The starting design is an antibody Fv whose heavy chain (HC) and light chain (LC) both rest on the target, a phage associated protein from Neisseria, across a surface of strands, loops and a helix.

Target sequence: METEYVYHDAVLLKAALAGRVFSLNVWLYPVYYPGGKEVRFEFEGCTDVSVFEHWLRQYAAVCVEDGDDECGLRVEGLAITGREGGLFTARFACDYLPVLRFNFSVLRETV

Starting design: VH: QVQLVQSGAEVKKPGASVKVSCKAFGYTFVSHSIHWVRQAPGQGLEWVGWISTYRGKTNYAQKFQGRVTMTRDTSISTAYMELSRLRSDDTAVYYCARIEDGVYALAIWGQGTMVTVSS VL: DIQMTQSPSSVSASVGDRVTIACRASESVNTNLNWYQQRPGKAPQLLIYATSDLHSGVPSRFSGSGSGTDFTLTINSLQPEDFATYYCQQDFSYPYTFGGGTKLEIK

Folding the sequences together gives this model.
């Protein structure tokens, strides 16, 4: 899996939906990634955007920081499994929020 | 081995408070929230709320708002649930639970703590 | 809050039977639906998460299906050790909510 980072003490900096692209900005802990490492995950080809809208409302309700630049939620994990038809299922867990499950077709990572 | 171990059974009178503990073993305590679920004798399961062990923030089911307080002590990897102004219908087994990595559903449960409220 | 309604509340069946248990959510929970088995005096044990994924160590005679609001747990070829109470639970939105339970009794 291309997303097999060490998420111990990782932080969710931002989550957003733009059209059918769901994105996560995650800060990976410096003990495991010298100097710290921010990874942006972009999940493209998402098949049901209504799950993100519900989750993002809960995310906004939990995040009381100024703006949406950084919420600072502890990441509990991200797991991705393959599905039929070229689809993948992601499961994303972080502190405060219910588990987010969704299907997508392409994952892009940028540093 | 990941494990949650709870304090022993309690008998309380109406109007009192009870504080149940849940000690975590085998993982980094602040990496997962602790959920509390109760079950009255012969009844179903009822979610009470959760505490973020990292920040101490809580989320309580509306039914318990104002009567429940969840806390944690990270130095001893222990979460607590306190329920005040006890009534006879608070008689239940109280469980702590956390999600299991990869699965991300509540799969790791304490053994339960029986709280009996009787006059 | 999302209310979860289970049916039936109890069922009697024989070893070898196929048993189905229904769970209905008051609003869509997508696929965020879990099933638990609880034996008397024990904590609940996760059987199925995400509607249809078997938890580690759960026998293949258990299966789950559904989406949105309507979900089913099926036990194929009931065994004596399956005598227990079964609960559905949604983890789509807080508060987490459970169905009322289905007690499975073996004739």
């Amino acid at each position: 899996m291309e997303t097999e980072y060490v998420y111990h003490d990782a932080v969710l900096l931002k989550a957003a939906l733009a059209g059918r692209v769901f994105s996560l900005n995650v800060w990976l802990y410096p003990v495991y990634y010298p100097g710290g490492k921010e990874v942006r995950f972009e999940f493209e080809g998402c098949t049901d955007v209504s799950v993100f809208e519900h989750w993002l409302r809960q995310y906004a309700a939990v995040c009381v920081e100024d703006g949406d630049d950084e919420c600072g939620l502890r990441v509990e994990g991200l797991a991705i499994t393959g599905r039929e038809g070229g689809l993948f299922t992601a499961r994303f867990a972080c502190d405060y929020l219910p588990v987010l499950r969704f299907n997508f077709s392409v994952l892009r990572e940028t540093v | 081995q990941v494990q949650l171990v709870q304090s022993g059974a309690e008998v309380k009178k109406p109007g009192a408070s009870v504080k149940v503990s849940c000690k975590a073993f085998g993982y980094t305590f602040v990496s997962h929230s602790i959920h509390w679920v109760r079950q009255a004798p012969g009844q179903g399961l009822e979610w009470v709320g959760w505490i973020s062990t990292y920040r101490g923030k809580t989320n309580y089911a509306q039914k318990f708002q104002g009567r429940v307080t969840m806390t944690r002590d990270t130095s001893i990897s222990t979460a607590y649930m306190e329920l005040s102004r006890l009534r006879s219908d608070d008689t239940a087994v109280y469980y702590c639970a956390r999600i299991e990595d990869g699965v991300y559903a509540l799969a790791i449960w304490g053994q339960g703590t029986m709280v009996t409220v009787s006059s | 809050d999302i209310q979860m309604t289970q049916s039936p509340s109890s069922v009697s069946a024989s070893v070898g039977d196929r048993v189905t248990i229904a769970c209905r959510a008051s609003e869509s929970v997508n696929t965020n639906l879990n099933w638990y088995q609880q034996r008397p005096g024990k904590a609940p044990q996760l059987l199925i998460y995400a509607t249809s994924d078997l938890h580690s160590g759960v026998p293949s005679r258990f299966s789950g299906s559904g989406s949105g609001t309507d979900f089913t747990l099926t036990i194929n070829s009931l065994q004596p050790e399956d005598f227990a109470t079964y609960y559905c639970q949604q983890d789509f939105s807080y508060p987490y909510t459970f169905g009322g339970g289905t007690k499975l009794e073996i004739k």

Numbering is sequential along each chain and follows no antibody scheme. Binder residues carry HC or LC; the others belong to the target. CDR-H3 lies against the strands around G77 and R91, while CDR-H1 and CDR-H2 meet the acidic E76 and D95 and the ring of Y96. The light chain covers Y96 through R101 and reaches H54 on the helix. All structures and outcomes here are computed, and none has been checked by experiment. Each variant is compared with the baseline, the best design so far.

## HC G102S

In CDR-H3, HC G102 hydrogen-bonds to R91 through its backbone. What happens when HC G102S adds a small side chain?

The swap is disfavored by the calculation. No reliable pose emerges, but the loop may need glycine's small size or backbone freedom.

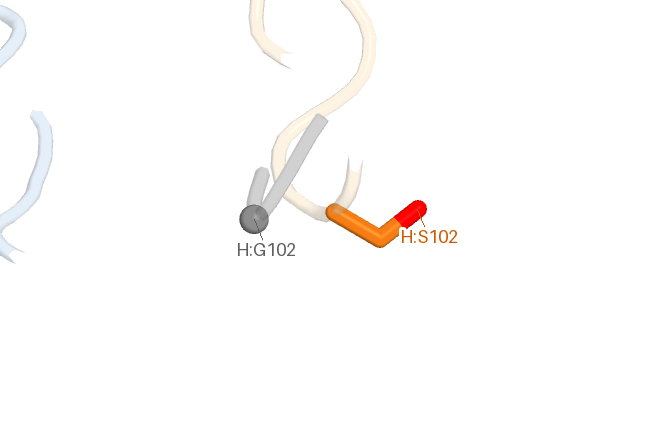
HC G102S, with no target residue near enough to draw; close-ups show old side chains in gray, new ones in orange and target residues in blue. The close-ups each come from a single predicted structure, whose polar contacts are dashed; the text counts only contacts that most of the models share.

## HC G102N + Y104G

HC Y104 lies against G77, R91, A93 and V99 and hydrogen-bonds to the L78 backbone. How does HC G102N + Y104G fare, changing both this ring and the glycine beside R91?

Computed binding goes down, and the new contacts are uncertain. Losing the ring probably empties a broad contact, though either swap could be responsible.

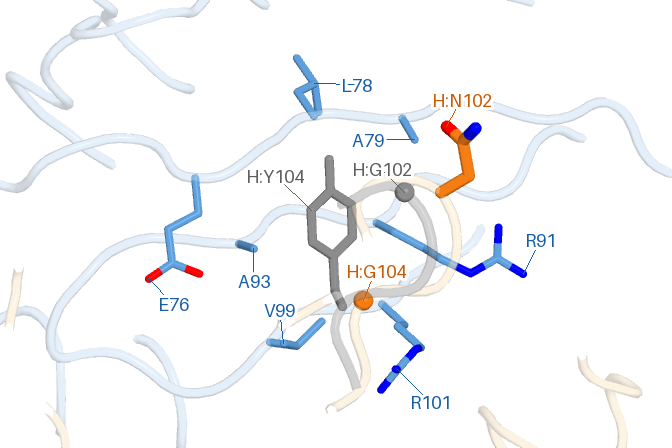
HC G102N + Y104G, with target E76, L78, R91, A93 and V99.

## LC D53G

LC D53, in CDR-L2, only grazes R91. Does removing its side chain with LC D53G matter?

The swap is predicted to be harmful. With no dependable pose, one can only suggest that a negative charge suits this arginine-bearing surface, or that glycine loosens the loop.

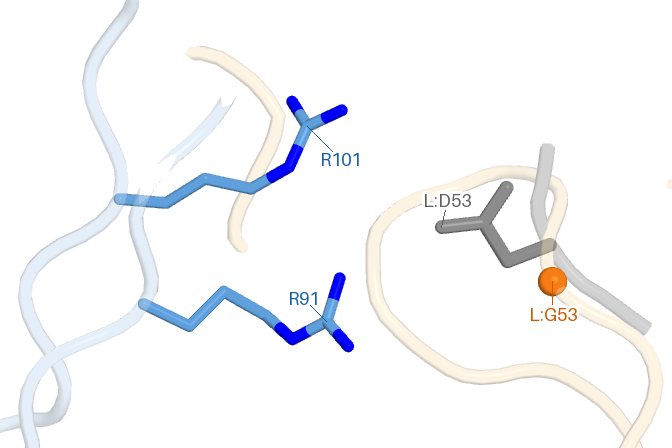
LC D53G beside target R91 and R101.

## HC Y104D

HC Y104D replaces the ring lying across the strands with an acid, close to R91. How does charge compare with packing?

This variant underperforms in silico and cannot be placed with confidence. Aspartate is probably too short and polar to cover the surface around A93 and V99.

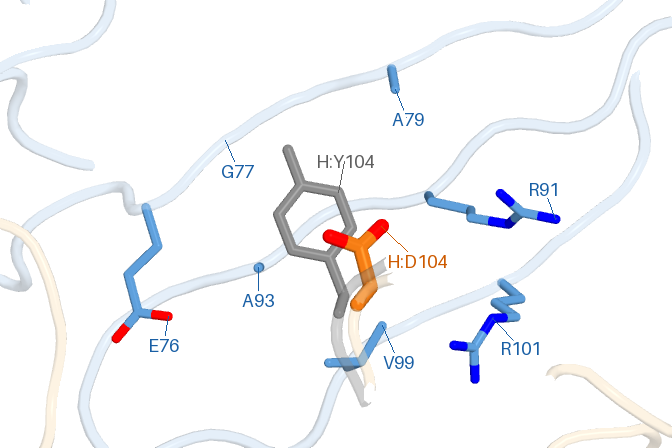
HC Y104D, with target G77, R91, A93 and V99.

## HC G102W + Y104E

HC G102W + Y104E puts a large ring on the glycine that bonds to R91, and a longer acid where tyrosine meets the strands. What does this arrangement do?

It is predicted to bind more weakly. Its geometry is unresolved, but crowding at HC 102 and lost packing at HC 104 are both plausible.

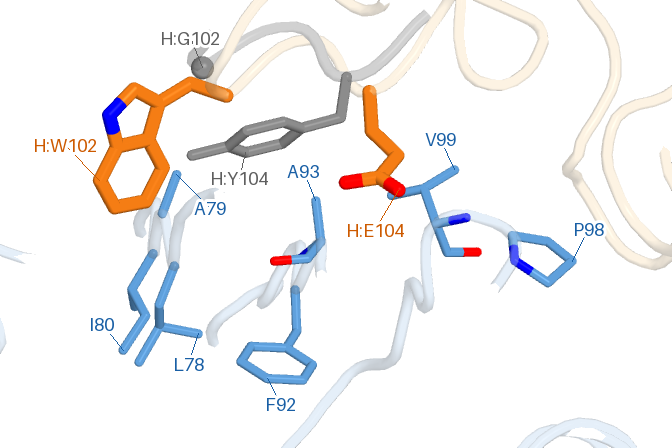
HC G102W + Y104E laid onto the baseline pose, with target L78, A79, A93 and V99.

## HC R55S + LC D91N

HC R55, in CDR-H2, bonds to the G72 backbone and leans on Y96; LC D91, in CDR-L3, brushes P98 and V99. What follows when HC R55S + LC D91N neutralizes both?

The calculation disfavors the pair, so the starting design remains the baseline. No clear pose shows whether lost reach or lost charge is to blame.

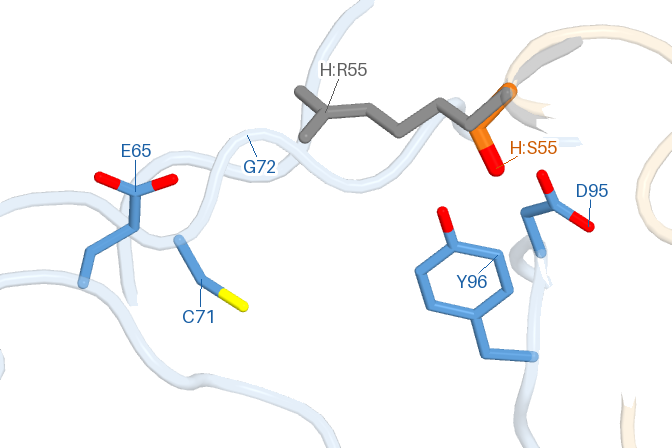
HC R55S laid onto the baseline pose, with target E65, G72, D95 and Y96.

## LC N30Y

LC N30, in CDR-L1, makes only glancing contact with D48, V51 and R101. What does the bulkier LC N30Y do here?

Computed binding goes up sharply, and this variant becomes the baseline. The tyrosine hydrogen-bonds to S50 and packs against S50 and V51, apparently reaching a helix that asparagine could hardly engage. Elsewhere, LC Y49 settles against R91, while HC S33 loses its bond to E76 and HC R55 leaves Y96.

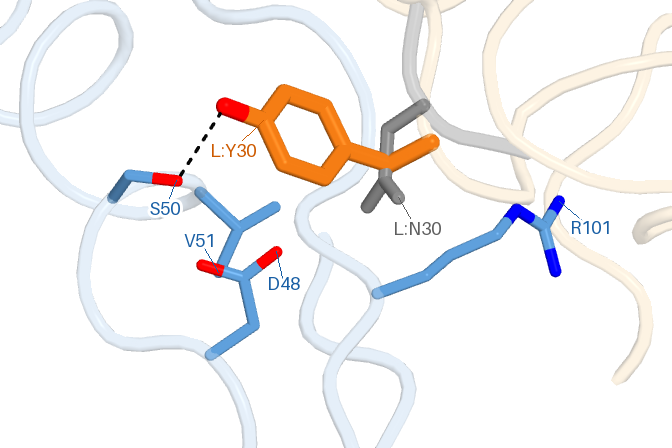
LC N30Y, with target D48, S50, V51 and R101.

## LC Y96Q

The binder's own LC Y96, in CDR-L3, lightly touches P98 and V99. How much changes with LC Y96Q?

The swap is predicted to be very harmful, and no trustworthy pose results. Such faint contacts do not explain the loss; the ring may support the neighboring binder loops.

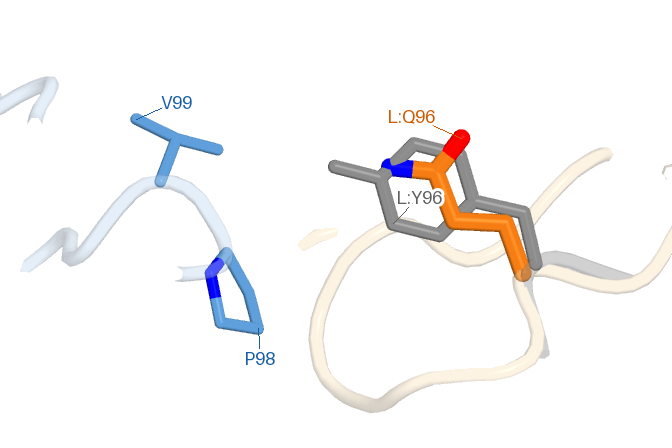
LC Y96Q near target P98 and V99.

## HC S33R + LC T51A

HC S33, in CDR-H1, hydrogen-bonds to D95, while LC T51, in CDR-L2, has no steady target contact. Which way does HC S33R + LC T51A move the design?

It outperforms the baseline in silico, and both swaps are carried forward. Arginine forms salt bridges with E76 and D95, bonds to the C94 and L97 backbones, and packs against D95 and Y96. Its own backbone also bonds to E76. A positive charge in this acidic patch is the likely reason, although the swaps are not tested separately.

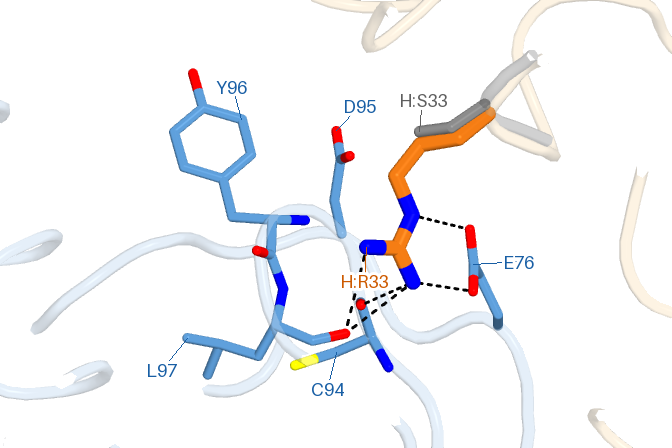
HC S33R among target E76, C94, D95, Y96 and L97.

## LC Y30N + T31L

LC Y30 holds S50 and V51, and its neighbor LC T31 just reaches R101. What is the net effect of LC Y30N + T31L?

Computed binding is about unchanged, and the baseline stays. Asparagine keeps contact with V51 but loses S50, while leucine packs against R101 and the HC Y104 backbone gains a bond to it. These gains may offset the missing ring.

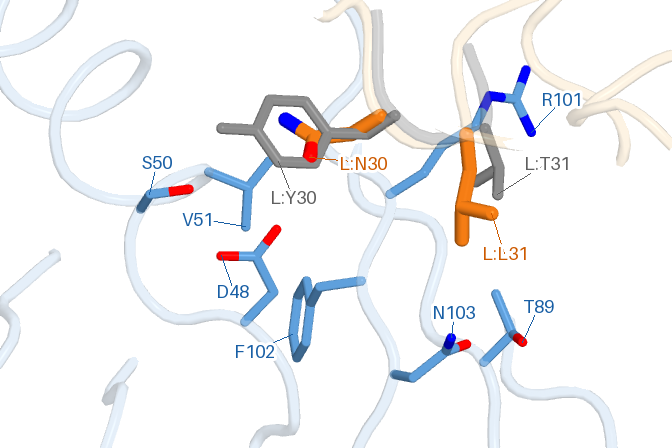
LC Y30N + T31L, with target D48, S50, V51 and R101.

## HC R33I + LC S93D

HC R33 bridges E76 and D95; LC S93, in CDR-L3, rests on H54. What comes of HC R33I + LC S93D, which removes one charge and adds another?

The variant is predicted to bind more weakly. Aspartate adds hydrogen bonds to H54 and Q58, but isoleucine keeps only the packing against D95 and Y96. The lost salt bridges and backbone bonds probably outweigh the gain.

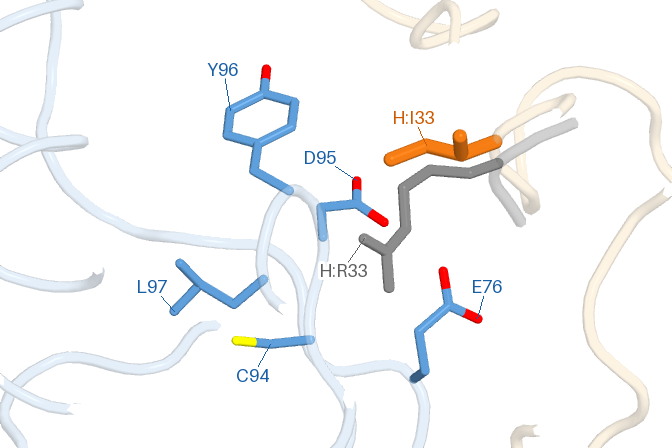
HC R33I, with target E76, C94, D95, Y96 and L97.

## HC V30I + LC N32G

HC V30, in CDR-H1, skims R74. LC N32, in CDR-L1, bonds to the V99 backbone and lies against R101. How does HC V30I + LC N32G compare?

It is strongly disfavored by the calculation. Isoleucine still only skims R74, whereas glycine loses the V99 bond and most contact with R101. That points to the light-chain swap, without isolating it.

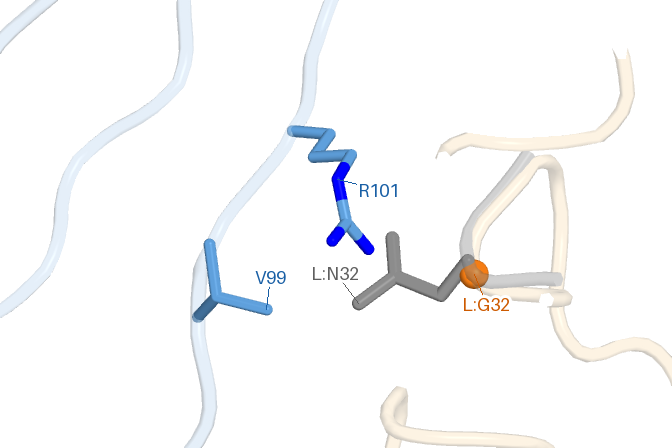
LC N32G beside target V99 and R101.

## HC R55K + LC S93D

HC R55 now pairs with D66 as well as touching G72 and Y96, and LC S93 sits against H54. Where does HC R55K + LC S93D land?

The pair is predicted to be harmless but no improvement, and it is not kept. Lysine retains only the Y96 contact, while aspartate again bonds to H54 and Q58. The changes may cancel, or each may matter little.

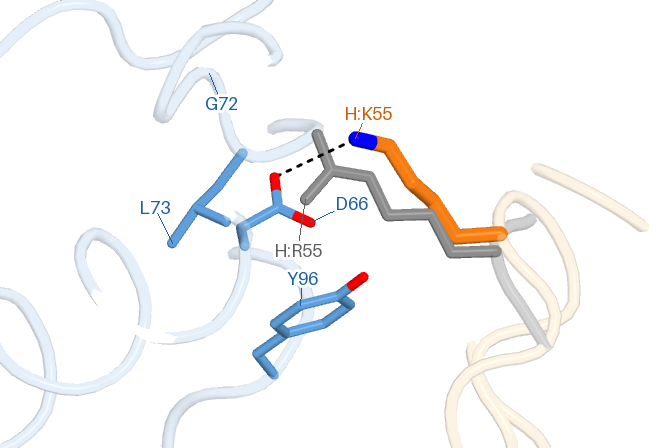
HC R55K, with target D66, G72, L73 and Y96.

## LC Y94L

LC Y94, in CDR-L3, packs along Y96, L97 and P98 and bonds to the backbones of the first two. What happens with the nonaromatic side chain of LC Y94L?

Computed binding goes down steeply. Leucine touches only P98 and has no hydroxyl to offer the backbone. This target loop appears to reward tyrosine's combination of a broad ring and a polar tip.

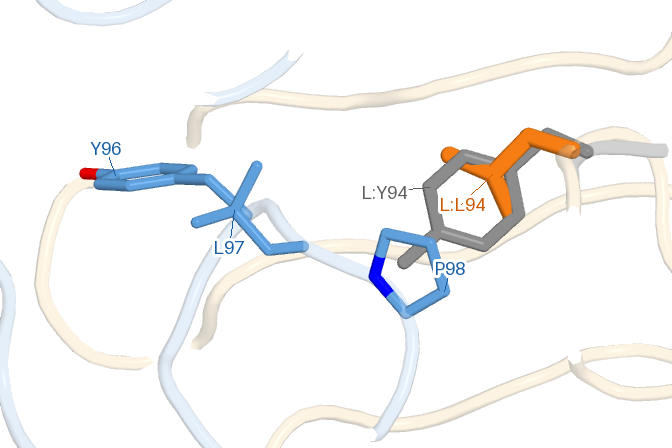
LC Y94L against target Y96, L97 and P98.

## HC W50V + V103I

HC W50, in CDR-H2, presses against Y96, and HC V103, in CDR-H3, bonds to R101 through its backbone. What results when HC W50V + V103I shrinks one and enlarges the other?

The variant underperforms in silico. Isoleucine preserves the backbone bond, but valine makes no steady contact, and HC R33 loses its salt bridge to D95. HC N59 now meets Y96, seemingly without making up for the tryptophan.

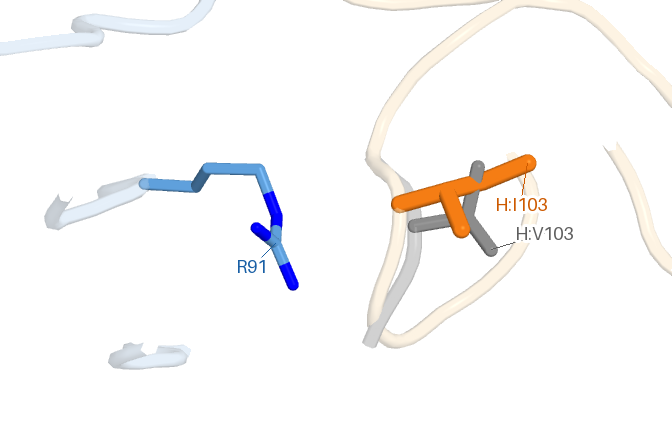
HC V103I near target R91.

## HC H32F + R33K

In CDR-H1, HC H32 hardly reaches E76, while HC R33 pairs with both E76 and D95. How does the acidic patch respond to HC H32F + R33K?

This variant is predicted to bind more tightly and becomes the baseline. Phenylalanine packs against H8 and E76. Lysine keeps the E76 salt bridge and the C94 backbone bond, but only rests against D95, and HC S31 shifts its hydrogen bond from H8 to D9. Added packing with the charge preserved may explain the gain, which belongs to the pair.

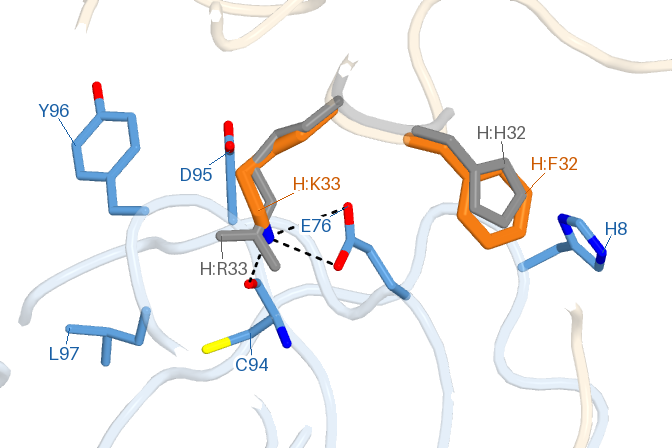
HC H32F + R33K, with target H8, E76, C94 and D95.

## HC K33Y + W50Y

HC K33 pairs with E76, and HC W50 lies against Y96. What do two tyrosines, HC K33Y + W50Y, do in their place?

They are strongly disfavored by the calculation. Both touch Y96 and bond to its backbone, and HC Y33 also bonds to D95. Yet the E76 salt bridge disappears, as does HC F32's packing there, suggesting that neutral hydrogen bonds poorly replace the hold on E76.

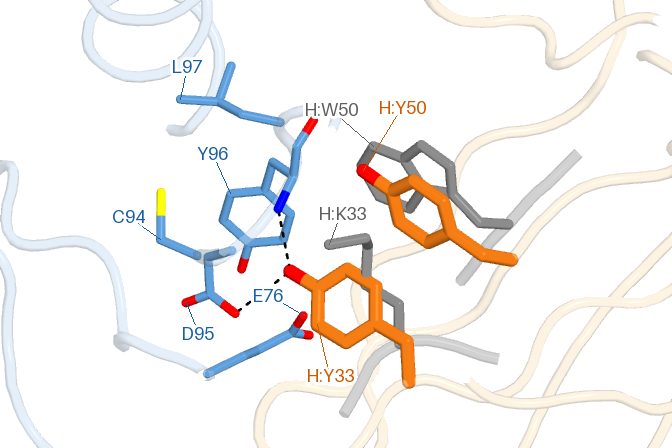
HC K33Y + W50Y among target E76, C94, D95, Y96 and L97.

## HC Y104D + LC D91A

HC Y104 still covers the strands, and LC D91 now touches V99 and forms a salt bridge with R101. What is the effect of HC Y104D + LC D91A?

The variant is predicted to bind far more weakly, with no credible pose. HC Y104D was already disfavored alone on the starting design, and removing the partner of R101 may add to the cost.

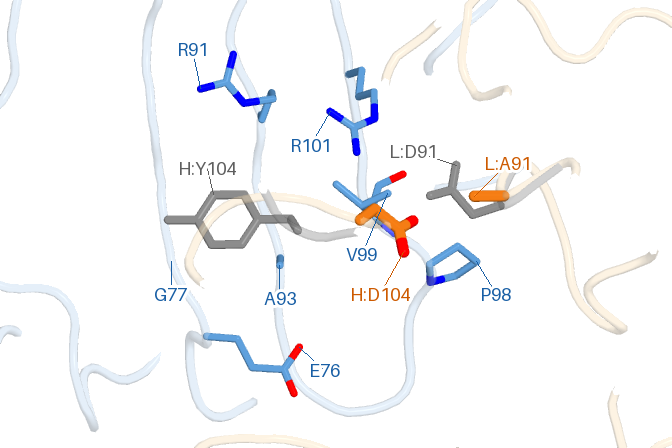
HC Y104D + LC D91A laid onto the baseline pose, with target G77, R91, A93, V99 and R101.

## What this target wants

The best design overall is the baseline reached with HC H32F + R33K. It differs from the start by HC H32F + S33K and LC N30Y + T51A, and it far outperforms the start in silico, with a confidently modelled interface.

Final design: VH: QVQLVQSGAEVKKPGASVKVSCKAFGYTFVSFKIHWVRQAPGQGLEWVGWISTYRGKTNYAQKFQGRVTMTRDTSISTAYMELSRLRSDDTAVYYCARIEDGVYALAIWGQGTMVTVSS VL: DIQMTQSPSSVSASVGDRVTIACRASESVYTNLNWYQQRPGKAPQLLIYAASDLHSGVPSRFSGSGSGTDFTLTINSLQPEDFATYYCQQDFSYPYTFGGGTKLEIK

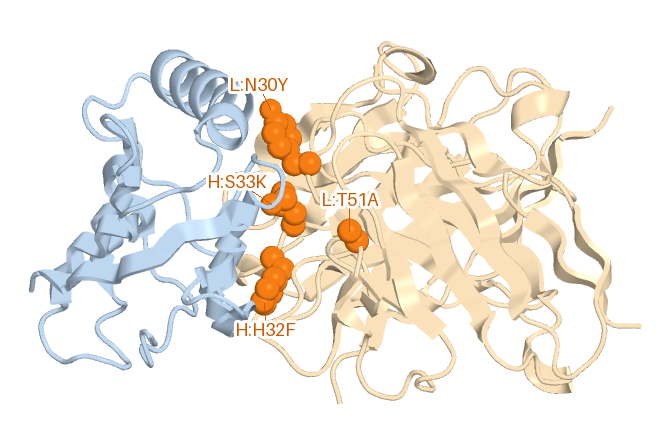
The whole final complex, with the target in pale blue, the binder in pale orange and side chains that differ from the start as orange spheres.

The predictions favor tyrosines that both pack and hydrogen-bond: HC Y104 on the strands, LC Y94 along the Y96 to P98 loop, and LC Y30 on the helix, although LC N30 together with LC L31 does about as well. At the E76 and D95 patch they favor a positive side chain at HC 33, best as lysine beside HC F32.

They also favor keeping HC G102, LC D53 (which pairs with R83 in the final model) and LC Y96, despite its faint contact. Paired swaps suggest keeping HC W50 against Y96, and LC N32 and LC D91 against V99 and R101. The changes to avoid, by these calculations, are an acid at HC 104, a neutral residue in place of the charge at HC 33, and smaller, nonaromatic replacements for the CDR-L3 tyrosines.